The binder covers a largely hydrophobic strand surface on an HTH LytTR-type domain-containing protein from Bacteroides, along with neighbouring loops and part of a helix.

Target sequence: MNTIMKHHDLFFTDEGVLLSDSTKVRMIAYKDIVFFVTDRPYVIIGTEKKERIYVQTSMSRIAKCLPSCFCMCSQSVIINLSYVNAYENDQHTFRIYLRNGCIINASRRYHNILKTQIVSFKKMMMNRT

Starting minibinder, 63 residues: MIKVKIKDILKIFPGEDEDGNKKIAGIVRVEGKIYVIIVPNKPNQTPEEIREAIVKEAEEKLN

In silico complex, binder last:
Amino acid sequence: MNTIMKHHDLFFTDEGVLLSDSTKVRMIAYKDIVFFVTDRPYVIIGTEKKERIYVQTSMSRIAKCLPSCFCMCSQSVIINLSYVNAYENDQHTFRIYLRNGCIINASRRYHNILKTQIVSFKKMMMNRT
Amino acid sequence: MIKVKIKDILKIFPGEDEDGNKKIAGIVRVEGKIYVIIVPNKPNQTPEEIREAIVKEAEEKLN
């Protein structure tokens, strides 16, 4: 399930990302987005339904607009913290297991930020029940 | 010359573009095609002013 969205600017609403092409408009709710991955000249949006949507943009532009449930794992990967099942972290590696079955190896620069954000996100989820 | 009417607006979303600028997206259907029309999000606009801005921008884009 691969989709290429031509002629669009991404538009970030409170509930999701608005995408368009010449024939249709699509809202993808943030809760349904598992990851963003760079594949130049595209960023790939991976959805809960295992769809991959190719959008011609850059990771740095997207990262500025995303809500706090998203966290960078590397210069090429952003994950949705609500999809993290588990992680393994030792002095050299940070491996993240997503409930959609994906396994992400975070780059060293992001290890401390990821650990902080995962802990903070899990705390918020427990307070909400 | 394509005319766009208020009734052609299907939905309106406040939000941000890729640069983080606050904008309003209007979803407009004209002659069976759907367009996303982006206008500035100005303070103190009434809903009618927002709809008129979307219509005006849509007409400019289509003509």
């Amino acid at each position: 399930m691969n989709t290429i969205m031509k002629h669009h600017d991404l538009f970030f609403t409170d509930e999701g990302v608005l995408l368009s092409d010449s024939t249709k408009v699509r809202m993808i709710a943030y809760k349904d987005i598992v990851f963003f991955v760079t594949d130049r000249p595209y960023v790939i949006i991976g959805t809960e339904k295992k769809e991959r949507i190719y959008v011609q943009t850059s990771m740095s532009r997207i990262a500025k607009c995303l809500p706090s449930c998203f966290c960078m794992c590397s210069q090429s990967v952003i994950i949705n913290l609500s999809y993290v099942n588990a992680y393994e972290n030792d002095q050299h590696t940070f491996r993240i297991y997503l409930r959609n079955g994906c396994i992400i190896n975070a780059s060293r620069r992001y290890h401390n930020i990821l650990k902080t954000q995962i802990v903070s996100f899990k705390k918020m989820m427990m307070n909400r029940t | 010359m394509i005319k766009v009417k208020i009734k052609d607006i299907l939905k309106i979303f406040p939000g941000e573009d890729e640069d983080g600028n606050k904008k309003i997206a209007g979803i407009v259907r004209v002659e069976g095609k759907i367009y996303v029309i982006i206008v500035p999000n100005k303070p103190n606009q009434t809903p009618e002013e927002i709809r008129e801005a979307i219509v005006k921008e849509a007409e400019e884009k289509l003509n």

The target's strands present L10, F11, F12, L18, V25 and M27, and its helix presents R61, K64 and C65. The binder meets them with three strands and a loop. From here on, residues belong to the binder unless marked as the target's.

Every structure and every verdict on binding is a computed prediction, not a measurement. Each step mutates the reference, the best design so far, and is compared with it.

## Step 1: I38->N

I38->N scores below the reference. On the third strand, I38 rests against target F11, whereas the variant has no reliably modelled placement. A polar amide is probably a poor partner for that aromatic ring.

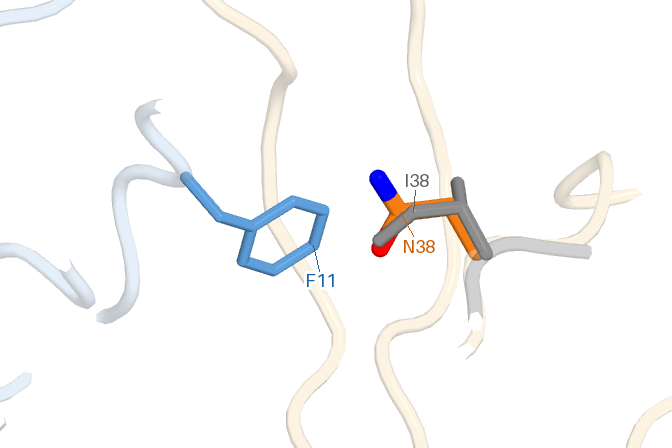
I38->N beside target F11, with the old side chain gray, the new one orange and target residues blue. Here and below, any dashes link polar atoms that lie close in one sampled model; the text follows the consensus of the predictions, so the two can differ.

## Step 2: A25->L, I38->V, N44->G

Together, A25->L, I38->V and N44->G score below the reference. A25 and I38 both lie against target F11, while N44 has no lasting target contact. The variant's placement is uncertain, so contacts cannot tell us which mutation costs it.

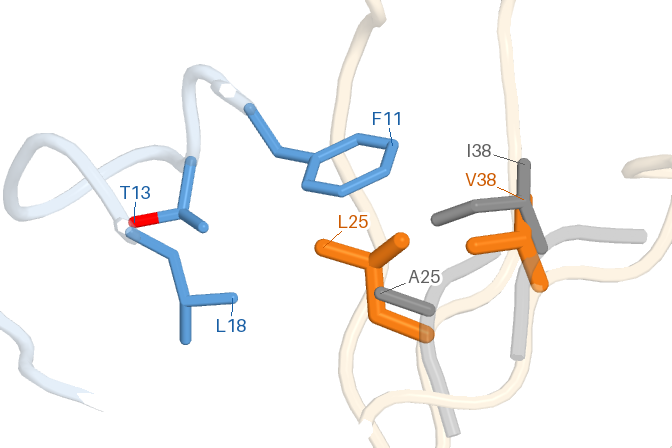
A25->L and I38->V near target F11, T13 and L18.

## Step 3: F13->K, G15->Y, G20->F

The variant with F13->K, G15->Y and G20->F scores far below the reference. No dependable complex emerges. Lysine removes the ring that covers target T13, L18 and M27, and large aromatics replace two glycines that graze the target. Lost packing and crowding are both plausible causes.

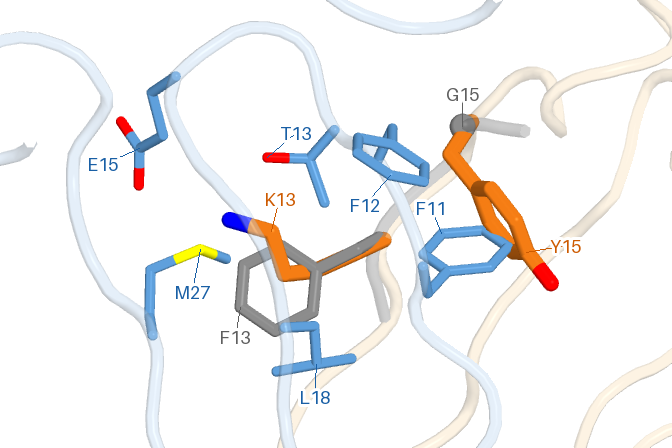
F13->K and G15->Y overlaid on the reference pose, near target F11, T13, L18 and M27.

## Step 4: I24->V, A25->W, I38->T

Combining I24->V, A25->W and I38->T puts the score far below the reference. All three original residues meet target F11, I24 only lightly. Tryptophan may overfill this site while threonine offers less hydrophobic surface, but the new geometry is unresolved.

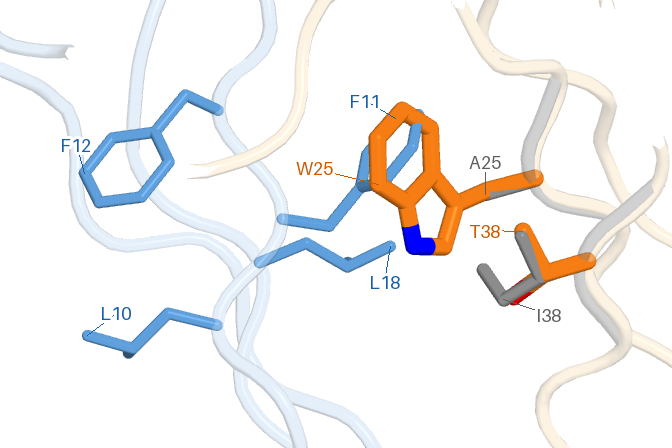
A25->W and I38->T overlaid on the reference pose, near target F11 and L18.

## Step 5: E16->D, I24->K, A25->S, I27->P

With E16->D, I24->K, A25->S and I27->P, the design scores far below the reference. It has no clear placement. E16 pairs with target F12 through the backbone, which aspartate could also do. Proline is more suspect: it replaces a side chain touching target L18 and lacks the amide hydrogen used in strand pairing.

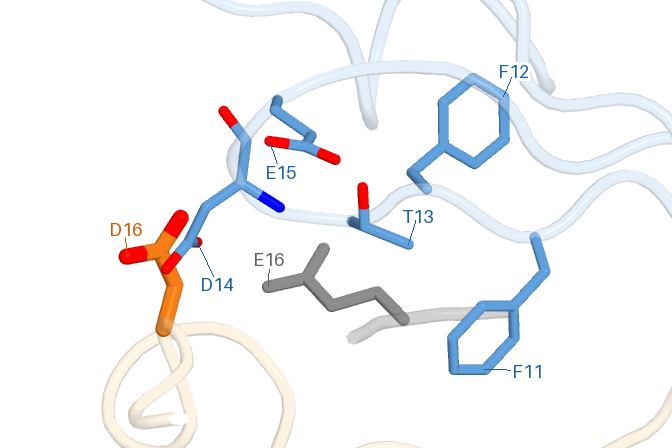
E16->D overlaid on the reference pose, near target F11, F12 and T13.

## Step 6: K23->Q, A25->V, I27->F, I34->L

K23->Q, A25->V, I27->F and I34->L jointly score far below the reference. The original side chains fit against target F11, L18 and V25, and the variant cannot be placed with confidence. Most replacements remain hydrophobic, which suggests that shape matters too.

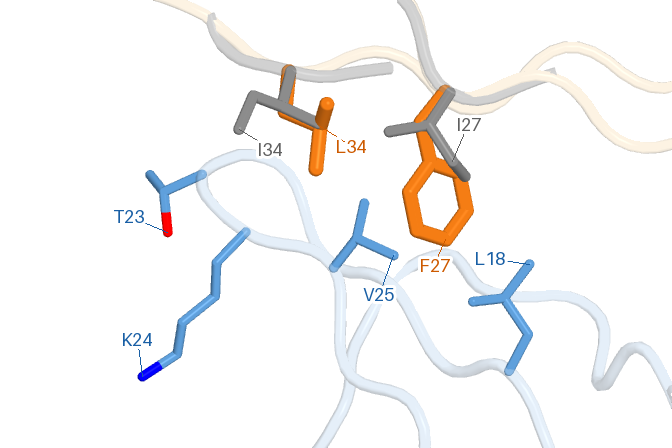
I27->F and I34->L overlaid on the reference pose, near target L18 and V25.

## Step 7: D19->S

D19->S scores about level with the reference and is not kept. The loop aspartate forms a salt bridge with target R61, while serine only brushes target R61 and K64. Elsewhere, V36 gains contact with target L18. Either the bridge contributes little or the new packing offsets its loss.

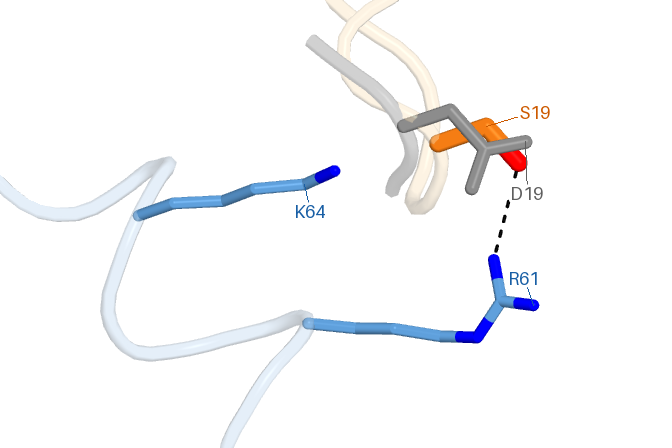
D19->S beside target R61 and K64.

## Step 8: E18->V, I24->V, A25->S

The set E18->V, I24->V and A25->S scores far below the reference. E18 lies against target L10, hydrogen-bonds to target T57 and forms a salt bridge with target R61. Valine can make neither polar interaction, and serine brings a hydroxyl beside target F11. Either may hurt, though no trustworthy placement is available to check.

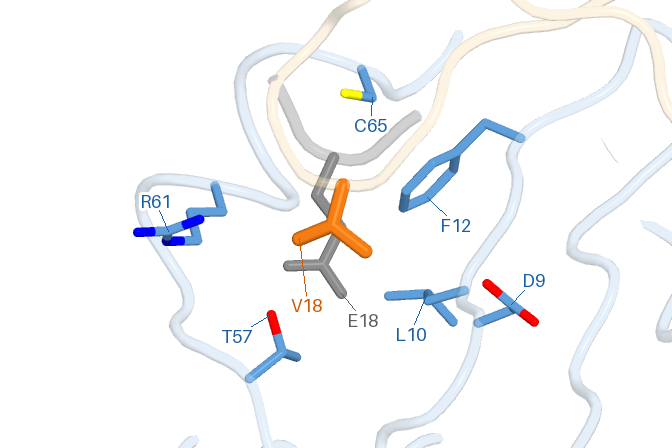
E18->V near target L10, T57 and R61.

## Step 9: I34->E

I34->E scores far above the reference and is carried forward. On the third strand, isoleucine simply touches target V25. Glutamate keeps that contact, adds packing against target K24, hydrogen-bonds to the backbone of target V25 and pairs backbone to backbone with target T23. The gain probably comes from fastening this strand to the target's exposed backbone, where a polar side chain can bond as a hydrocarbon cannot.

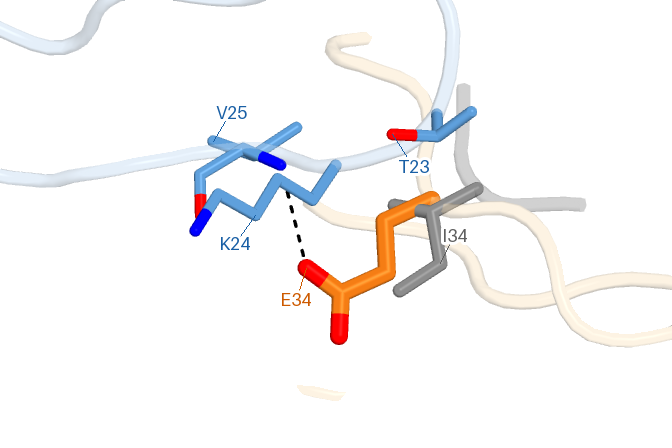
I34->E beside target T23, K24 and V25.

## Step 10: F13->V, E18->L, D19->W, I27->F

Adding F13->V, E18->L, D19->W and I27->F gives a score far below the new reference. V13 still touches target T13 but no longer reaches target L18 or M27. The binder's L18 and W19 lie against target R61, replacing both salt bridges. F27 loses the contact I27 now makes with target V25, and E34 loses its hydrogen bonds. The damage is spread too widely to blame one mutation.

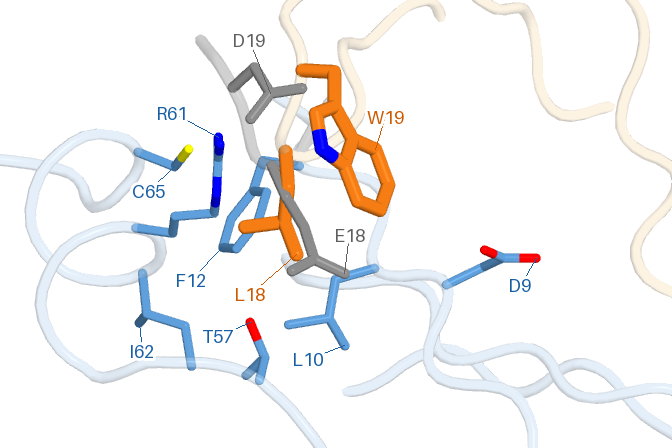
E18->L and D19->W near target L10, F12, R61 and I62.

## Step 11: G15->Y, D17->F, D19->Y

G15->Y, D17->F and D19->Y together score far below the reference. G15 and D17 skim the target strand around F11 and F12, and D19 pairs with target R61. The variant finds no convincing placement, perhaps because aromatic rings crowd the paired strands.

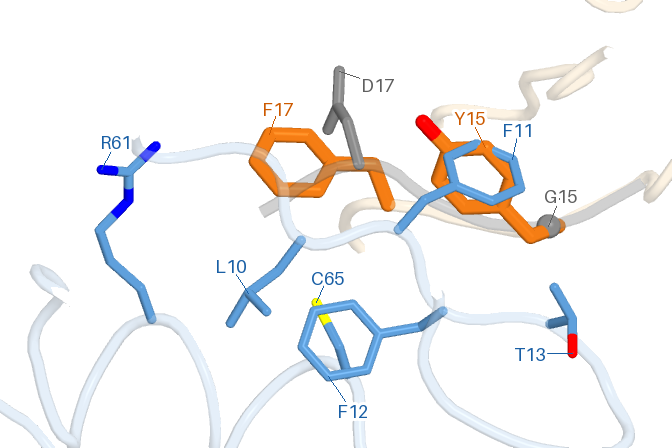
D17->F and G15->Y overlaid on the reference pose, near target F11, F12 and C65.

## Step 12: F13->Y, E16->K, E18->L, K33->N

The combination F13->Y, E16->K, E18->L and K33->N scores above the reference, and all four are kept. Y13 preserves the ring's contacts with target T13, L18 and M27, and K16 retains the backbone bond to target F12. L18 gives up glutamate's polar bonds but adds target F12 to its packing partners. Position 33 remains at the margin. Hydrophobic contact may compensate for the lost bonds, but no mutation can take individual credit.

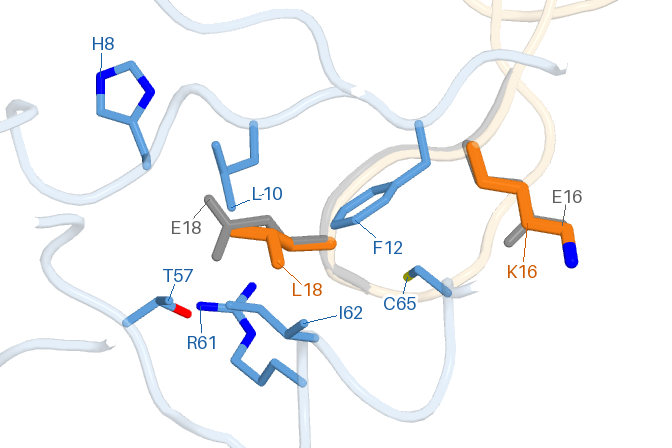
E18->L and E16->K near target L10, F12, T57 and R61.

## Step 13: L18->Q, A25->L, I38->V, V39->I

With L18->Q, A25->L, I38->V and V39->I, the score is about even with the reference, which stays. Q18 trades packing against target F12 for a hydrogen bond to target T57. L25 reaches target F11 and L18, V38 still meets target F11, and I39 makes no steady contact. V36 replaces K23 against target F11, and N33 settles against target T23.

A25->L and I38->V also appear in step 2, so their effect seems to depend on the surrounding sequence.

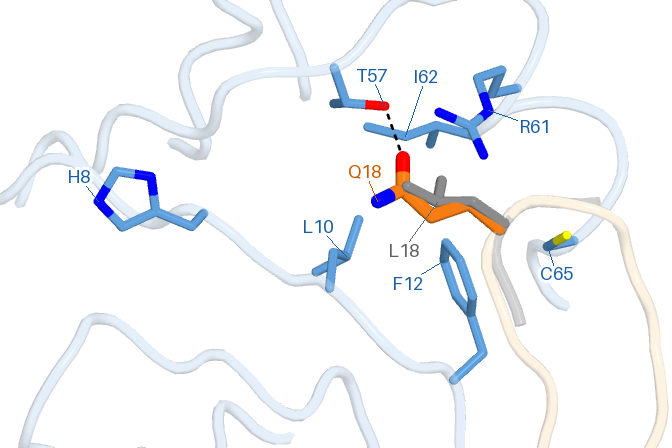
L18->Q near target L10, F12, T57 and R61.

## Step 14: K16->I, L18->E, V36->L

The design carrying K16->I, L18->E and V36->L scores above the reference and replaces it. I16 keeps the backbone bond to target F12 and adds side-chain contact with target C65. E18 recovers its hydrogen bond to target T57 and salt bridge with target R61. L36 extends beyond target V25 to target L18 and S20. Nearby, N33 meets target T23 and E34 gains a backbone bond to target K24. Broader packing and added polar bonds may both contribute.

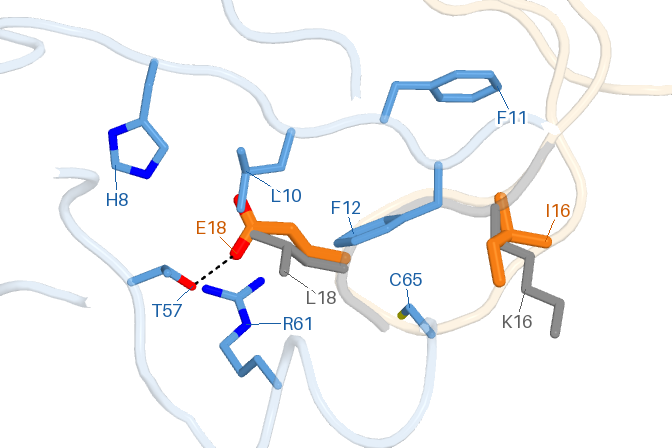
L18->E and K16->I near target F12, T57, R61 and C65.

## Step 15: I16->K, K23->Y, A25->R

I16->K, K23->Y and A25->R send the score far below the reference. I16 touches target C65, and K23 and A25 touch target F11; the variant's contacts are uncertain. Since K16 is tolerated in step 12, added bulk or buried charge beside target F11 is the likelier cause.

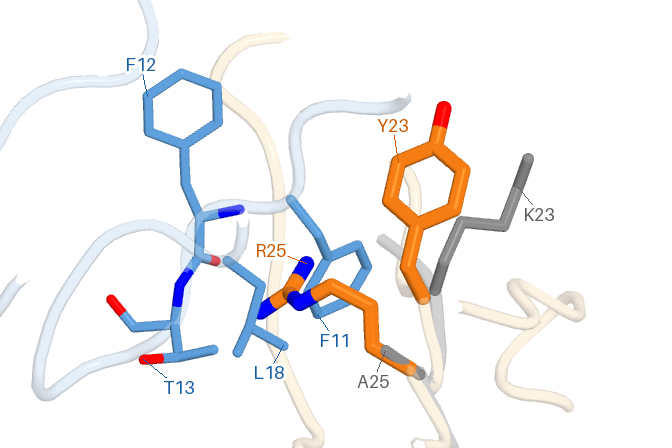
A25->R and K23->Y overlaid on the reference pose, near target F11 and L18.

## Step 16: P14->Y

P14->Y scores roughly the same as the reference and is not adopted. Proline grazes target F11, T13 and D14, and tyrosine sits just as loosely by target F11, F12 and T13. The larger ring apparently adds no useful packing.

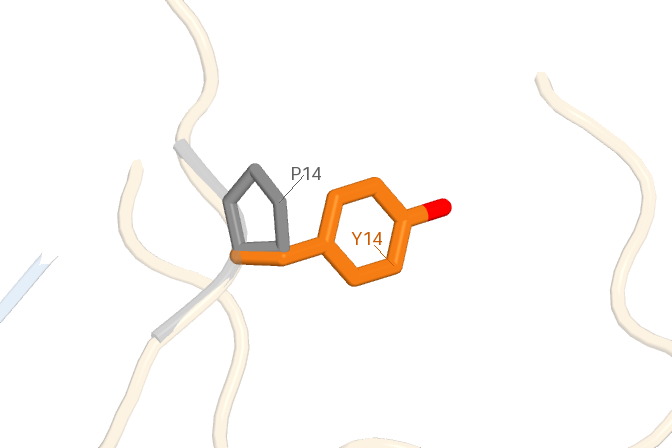
P14->Y, with no target residue close enough to be drawn.

## What the predictions favor

The best design comes from step 14 and scores far above the start. It carries F13->Y, E16->I, K33->N, I34->E and V36->L, and its interface is confidently predicted.

Final sequence: MIKVKIKDILKIYPGIDEDGNKKIAGIVRVEGNEYLIIVPNKPNQTPEEIREAIVKEAEEKLN

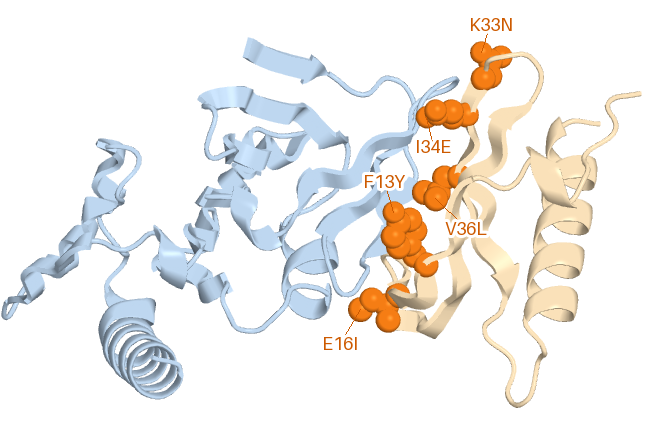
The final complex, with the target pale blue, the binder pale orange and side chains that differ from the start as orange spheres.

The predictions favor backbone pairing at two sites: position 16 with target F12, and position 34 with target T23 and K24. Glutamate at 34 is the only gain traced to a single mutation.

For packing, they favor an aromatic ring at 13 over target T13, L18 and M27, and aliphatic side chains at 16, 27, 36 and 38. Beside target F11, K23 and alanine at 25 fit, with leucine at 25 tolerated in one setting. Near target R61, the best design has glutamate at 18, although leucine and glutamine also appear in competitive variants. Positions 14 and 19 each accept a substitution with little effect.

The predictions argue against asparagine at 38. With less certainty, because these mutations come in groups, they also disfavor losing the ring at 13, tyrosine in place of G15, tryptophan, arginine or serine at 25, and proline or phenylalanine at 27.